A single tyrosine on a helix of the target, a PadR N-terminal domain-containing transcription regulator, meets three different loops of the starting antibody Fv.

Target sequence: MGAKISSDLIRGHTDTIVLAILKEGDSYGYEIYKKIIEKSEGQYELKEATLYSSFRRLEQEGCVTSYWGSETQGGRRKYYSMTASGETLYKRNRDDWEFTKEVIDKLL

Starting Fv: VH: EVQLVQSGAEVKKPGASVKVSCKASGYTFTDYGIHWVRQAPGQGLEWIGGIMFLFEETYYRRKFQGRVTMTADTSTSTVYMELSSLRSEDTAVYYCARPLSDSIPHPFILAYWGQGTLVTVSS VL: DVQVTQSPSSLSASVGDRVTITCRSSQSLLKRFGKNTLSWYLHKPGKAPQLLIYDASTRASGVPDRFSGSGSGTDFTLTISSLQPEDFATYYCLQFKNETLTFGQGTKVEIK

That tyrosine is target Tyr30. Antibody residues are marked HC (heavy chain) or LC (light chain) and numbered sequentially along each chain. All structures and binding effects here are computed predictions, not experimental findings.

## Mutant 1: HC M52N

HC Met52, in CDR-H2, rests against target Tyr30. The replacement M52N would impair recognition of the target. True?

Result: True, predicted recognition is impaired, and the starting design remains the running best. The mutant cannot be placed reliably on the target. Asparagine may be too short and polar to cover the ring.

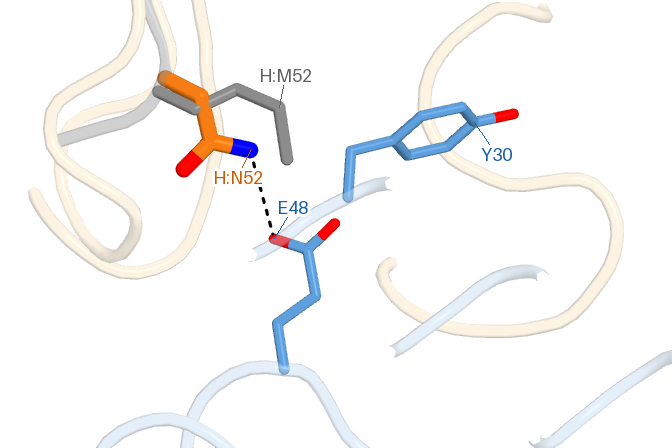
HC M52N beside target Tyr30 and Glu48, with the old side chain gray, the new one orange and target residues blue. Dashes in these pictures mark polar contacts in a single prediction; the discussion ignores those that don't recur across predictions.

## Mutant 2: LC E99I

LC Glu99, in CDR-L3, touches and hydrogen-bonds to target Tyr28 and forms salt bridges with target Lys34 and Arg77. Does E99I tend to improve or spoil binding?

Result: It tends to spoil predicted binding badly and is dropped. No dependable pose emerges, plausibly because isoleucine supplies neither the charge nor the hydrogen bond.

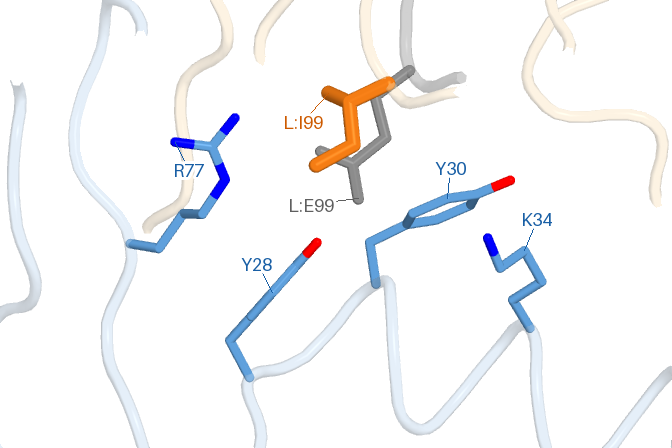
LC E99I with target Tyr28, Tyr30, Lys34 and Arg77.

## Mutant 3: HC S103Y, LC F33Y

HC Ser103, in CDR-H3, grazes target Leu46 and Lys47. LC Phe33, in CDR-L1, lies against target Met1, Glu41 and Gly42. Briefly: two new tyrosines and binding?

Result: Predicted binding improves greatly, and both enter the running best. HC Tyr103 lies along target Glu45, Leu46 and Lys47, while LC Tyr33 trades target Met1 for Ile37. HC Phe55 also reaches target Tyr52, and LC Glu99 loses its bridge to target Lys34. A ring probably fills space that serine left open, though neither replacement is tested alone.

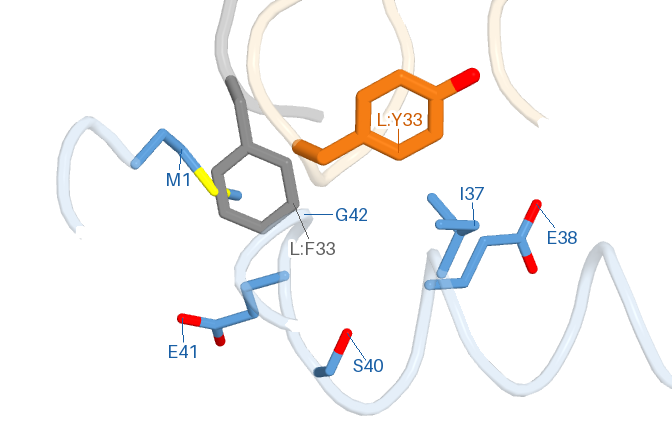
LC F33Y with target Met1, Ile37, Glu41 and Gly42.

## Mutant 4: HC Y103Q, LC E99W

HC Tyr103 covers target Glu45 to Lys47, and LC Glu99 now engages target Tyr28, Tyr30 and Arg77. In the model, do Y103Q and E99W tighten or loosen the complex?

Result: They loosen it greatly, and the running best stands. The pose is uncertain. Losing the glutamate again could be enough, so the effect of glutamine is unknown.

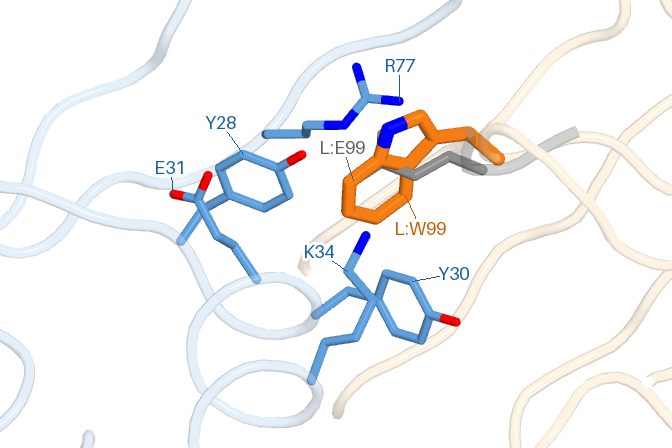
LC E99W with target Tyr28, Tyr30, Lys34 and Arg77.

## Mutant 5: HC F53L, HC Y103F

HC Phe53, in CDR-H2, only brushes target Glu48, whereas HC Tyr103 lies along target Glu45 to Lys47. F53L with Y103F would impair recognition. True?

Result: Not true; predicted recognition stays about steady, and neither is kept. HC Leu53 remains peripheral. HC Phe103 holds target Leu46 and Lys47 but not Glu45, and HC Phe55 slips off target Tyr30. The ring at HC 103 seems to matter more than its hydroxyl.

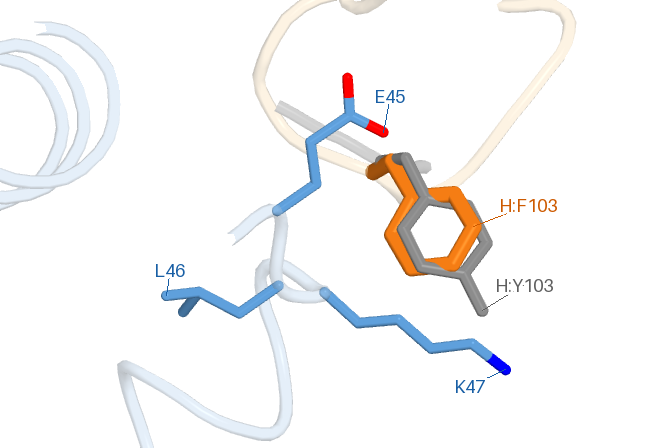
HC Y103F with target Glu45, Leu46 and Lys47.

## Mutant 6: HC P107A

HC Pro107, in CDR-H3, makes no lasting contact with the target. Would you expect P107A to improve or spoil binding?

Result: It improves predicted binding and joins the running best. Alanine makes no lasting contact either, but HC Met52 reaches target Glu48, HC Glu57 meets target Tyr28, and LC Lys35 nears the like-charged target Lys4. The effect is presumably indirect: removing proline's backbone constraint may let the loop settle better.

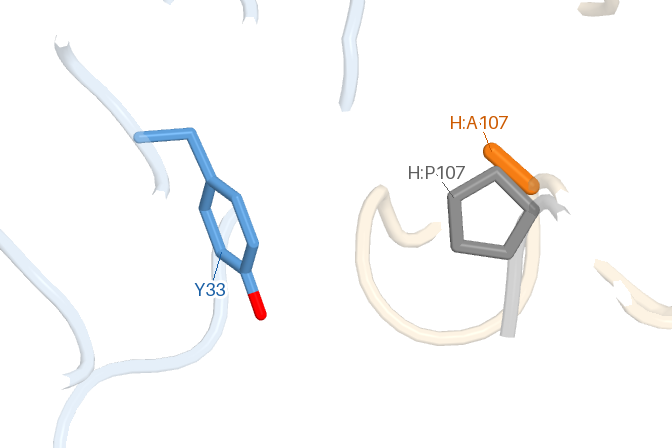
HC P107A with target Tyr33.

## Mutant 7: HC M52E, LC R32Y

HC Met52 sits against target Tyr30 and Glu48, while LC Arg32, in CDR-L1, skims target Glu38. In brief, what do M52E and R32Y do to binding?

Result: They severely impair predicted binding and are discarded. LC Tyr32 touches target Ile37, but HC Glu52 places a negative charge beside target Glu48. A backbone hydrogen bond from HC Leu54 to that residue disappears, as does the bridge from HC Asp102 to target Lys47. Repulsion is a likely cause, although the tyrosine may contribute.

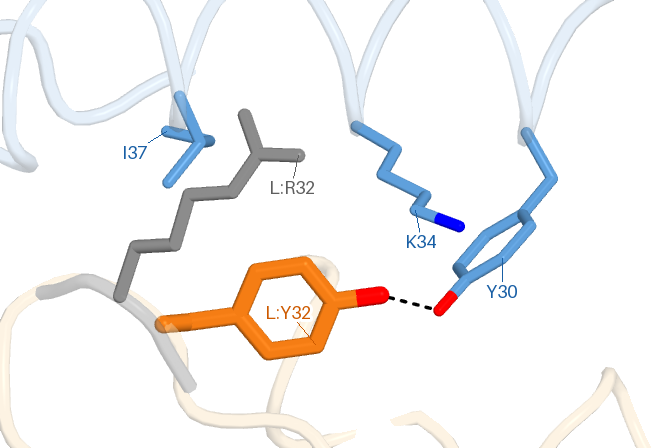
LC R32Y with target Tyr30, Lys34 and Ile37, the old binder laid onto the new pose.

## Mutant 8: HC E56I, HC E57L

In CDR-H2, HC Glu56 touches target Trp68 and pairs with Lys78. HC Glu57 contacts target Tyr28 and Arg77 and hydrogen-bonds to the target backbone at Gly29 and Tyr30. Do E56I and E57L tighten or loosen the modelled complex?

Result: They loosen it greatly, leaving the running best unchanged. HC Ile56 still touches target Trp68 and Lys78, and HC Leu57 touches target Arg77, but HC Met52 loses its packing. Nonpolar contact apparently cannot make up for the salt bridge and hydrogen bonds.

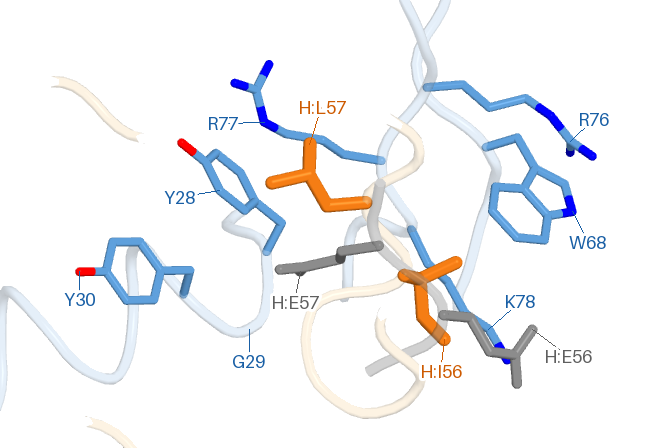
HC E56I and E57L with target Gly29, Tyr30, Trp68, Arg77 and Lys78.

## Mutant 9: HC F53R, HC E56Y

HC Phe53 lies at the edge of target Glu48, and HC Glu56 engages target Trp68 and Lys78. F53R with E56Y would impair recognition. True?

Result: True, predicted recognition falls sharply, and neither is kept. Both new side chains lean on target Tyr52. HC Arg53 also packs against target Glu48 and bonds to it through its backbone, while HC Met52 and Leu54 lose hold of that residue. This rearrangement, the missing salt bridge, or both may be responsible.

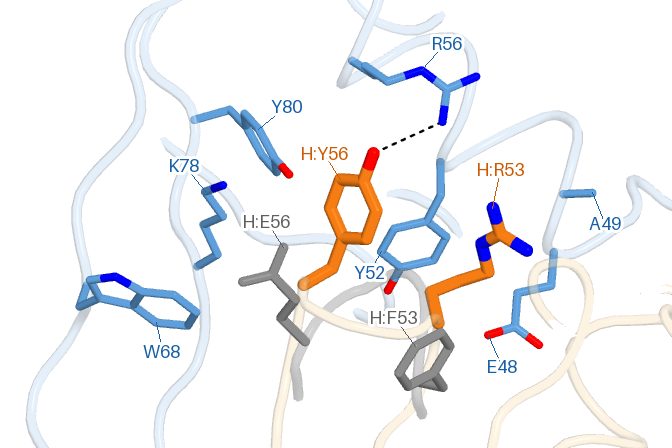
HC F53R and E56Y with target Glu48, Tyr52, Trp68 and Lys78.

## Mutant 10: HC Y32N, HC T58Y

HC Tyr32, in CDR-H1, just reaches target Glu48. HC Thr58, in CDR-H2, hydrogen-bonds to target Arg76 and Arg77. Could you say whether Y32N and T58Y tend to improve or spoil binding?

Result: They seem to do neither in the model, so the running best stays. HC Asn32 has no stable contact, and HC Tyr58 keeps only the backbone pairing with target Arg76. HC Tyr59 leaves target Arg77, while the HC Phe55 backbone gains a bond to target Glu48. The surviving backbone pairing may explain the tolerance.

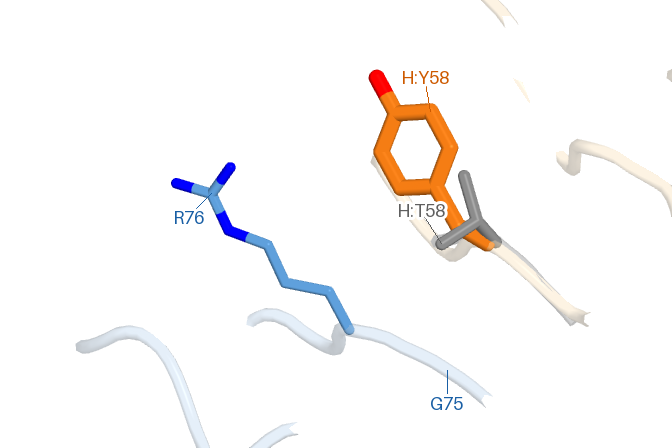
HC T58Y with target Gly75 and Arg76.

## Mutant 11: HC F55L

HC Phe55, in CDR-H2, nestles among target Gly29, Tyr30, Glu48, Leu51, Tyr52 and Phe55. Briefly: F55L and binding?

Result: Essentially no predicted effect, and it is not carried forward. Leucine keeps all those neighbours except target Tyr30, and its backbone bonds to target Glu48. A smaller hydrophobic side chain appears to fill this pocket adequately.

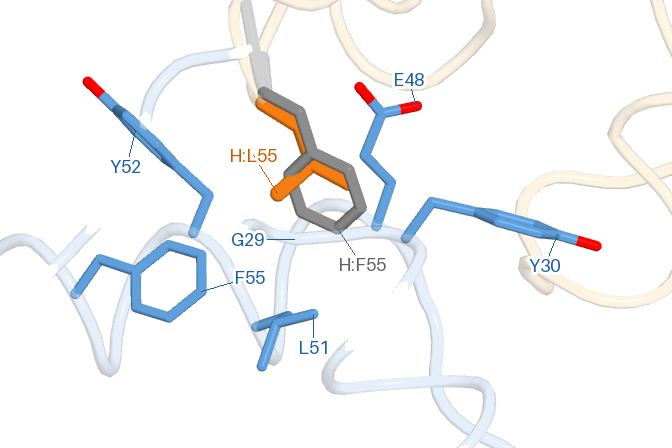
HC F55L among target Gly29, Tyr30, Glu48, Leu51, Tyr52 and Phe55.

## Mutant 12: HC T58W, HC I104Y

HC Thr58 bonds to target Arg76 and Arg77. HC Ile104, in CDR-H3, fits among target Tyr30, Tyr33, Leu46, Lys47, Glu48 and Leu51, pairing backbones with Leu46. Do T58W and I104Y tighten or loosen the computed complex?

Result: They loosen it greatly and are dropped. HC Tyr104 hydrogen-bonds to target Tyr30 and Tyr33 and reaches Lys34 and Ile37, but abandons the stretch from Leu46 to Leu51. HC Trp58 keeps its backbone pairing and touches target Trp68, while HC Tyr60 loses its bond to target Gly74. Extra bulk at either position may displace the loops.

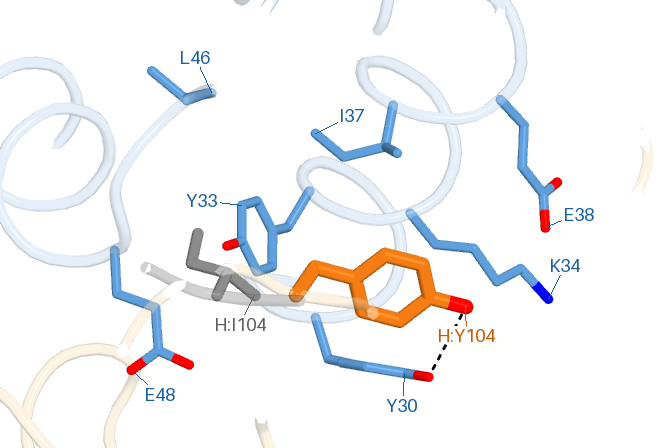
HC I104Y with target Tyr30, Tyr33, Lys34, Ile37 and Leu46.

## Mutant 13: HC Y32K, HC D102W

HC Tyr32 grazes target Glu48. HC Asp102, in CDR-H3, forms a salt bridge with target Lys47 and pairs backbones with Glu48. Y32K with D102W would impair recognition. True?

Result: True, predicted recognition suffers greatly, and the running best holds. HC Lys32 finds no steady partner. HC Trp102 touches target Lys47 without either polar link, and HC Tyr103 loses target Leu46 and Lys47. The contacts point toward the tryptophan, though it is not tested alone.

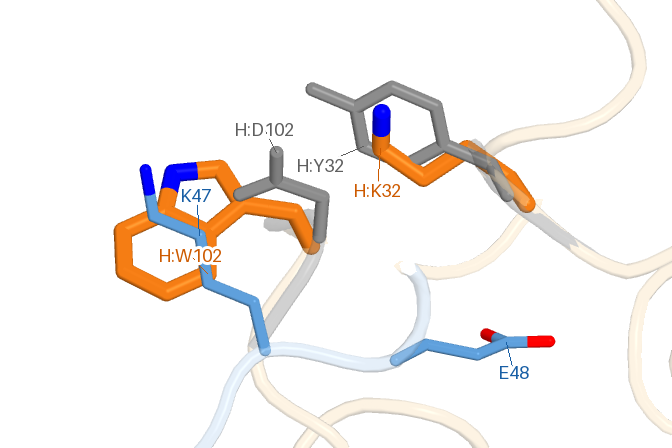
HC D102W and Y32K with target Lys47 and Glu48.

## Mutant 14: HC F55L, HC Y103F

HC Phe55 fills the pocket around target Leu51, and HC Tyr103 covers target Glu45 to Lys47. Do F55L and Y103F together tend to improve or spoil binding?

Result: They seem to do neither to predicted binding and are not adopted. HC Leu55 stays in the pocket, losing target Tyr30 and Tyr52 but bonding to Glu48 through its backbone. HC Phe103 keeps the tyrosine's neighbours. Both positions again appear to accept a conservative replacement.

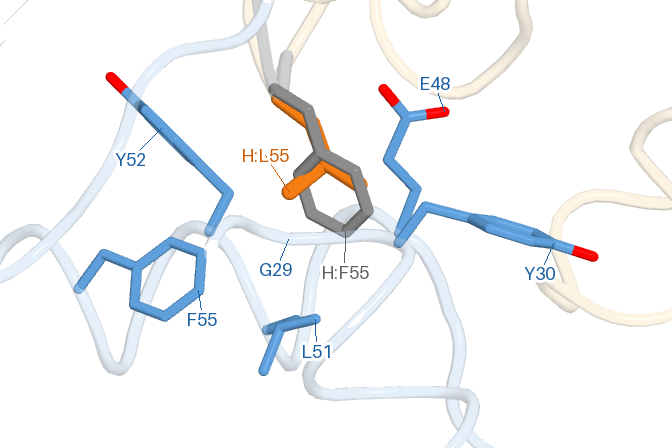
HC F55L with target Tyr30, Glu48, Leu51, Tyr52 and Phe55.

## Mutant 15: HC P105E, LC K35R

HC Pro105, in CDR-H3, rests on target Tyr33 and Glu45. LC Lys35, in CDR-L1, bridges to target Glu45 but lies near target Lys4. In short, how do P105E and K35R affect binding?

Result: They improve predicted binding, and both enter the running best. HC Glu105 touches and hydrogen-bonds to target Tyr33, while LC Arg35 makes no lasting contact. The new bond, relief of charge repulsion, or both may outweigh the lost salt bridge.

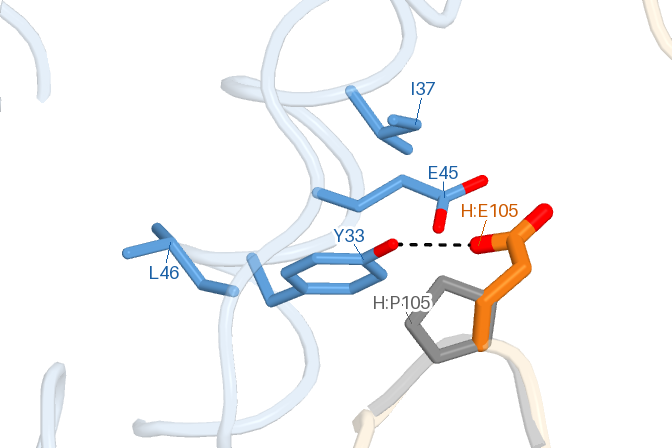
HC P105E with target Tyr33, Ile37, Glu45 and Leu46.

## Mutant 16: HC F55Y, HC E57I

HC Phe55 occupies the pocket around target Leu51. HC Glu57 bonds to the target backbone at Gly29 and Tyr30 and touches Arg77. In the model, do F55Y and E57I tighten or loosen the complex?

Result: They loosen it greatly, and neither is kept. Neither new residue holds a steady contact, and HC Phe53 takes over target Glu48 from HC Met52 and Leu54. The hydroxyl may suit the pocket poorly, and isoleucine cannot make glutamate's hydrogen bonds; either could unseat the loop.

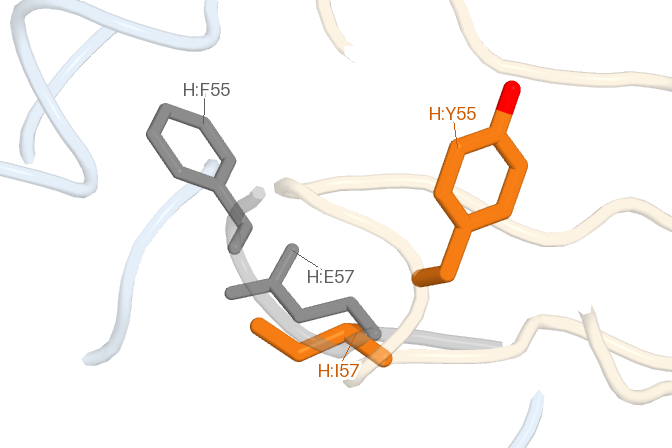
HC F55Y and E57I, with the old binder laid onto the new pose.

## The overall best design

The best design is mutant 15, which carries HC S103Y, P105E and P107A with LC F33Y and K35R. It is predicted to bind far better than the start.

Its sequence: VH: EVQLVQSGAEVKKPGASVKVSCKASGYTFTDYGIHWVRQAPGQGLEWIGGIMFLFEETYYRRKFQGRVTMTADTSTSTVYMELSSLRSEDTAVYYCARPLSDYIEHAFILAYWGQGTLVTVSS VL: DVQVTQSPSSLSASVGDRVTITCRSSQSLLKRYGRNTLSWYLHKPGKAPQLLIYDASTRASGVPDRFSGSGSGTDFTLTISSLQPEDFATYYCLQFKNETLTFGQGTKVEIK

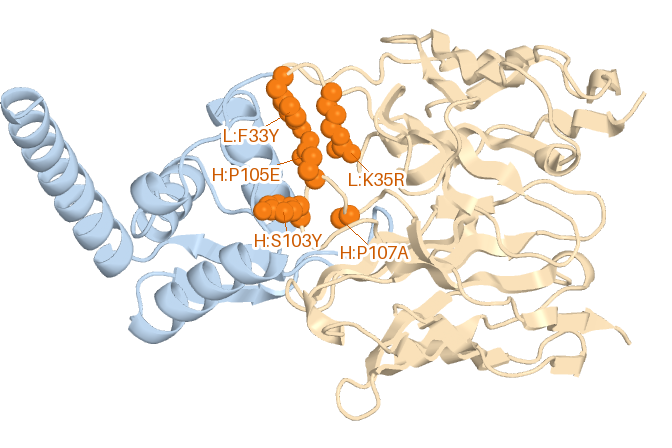
The whole final complex, target pale blue and binder pale orange, with side chains that differ from the start as orange spheres.

## What this target wants

The predictions favor a hydrophobic centre around target Tyr30 and Leu51: methionine at HC 52, phenylalanine or leucine at HC 55, and isoleucine at HC 104. Beside it, they favor tyrosine or phenylalanine at HC 103, lying along target Glu45 to Lys47.

Around that centre, they favor acidic side chains with specific partners. LC Glu99 pairs with target Arg77, HC Glu56 with target Lys78, HC Asp102 with target Lys47, and HC Glu57 with the target backbone at Gly29 and Tyr30. Alanine is preferred to proline at HC 107. HC Glu105, LC Tyr33 and LC Arg35 are supported only as members of pairs, and HC 58 seems to work mainly through its backbone.

The predictions argue against trading those acidic anchors for hydrophobic residues or placing asparagine at HC 52. With less certainty, because the replacements come in pairs, they also disfavor a negative charge at HC 52 beside target Glu48 and a tyrosine at HC 55 or HC 104.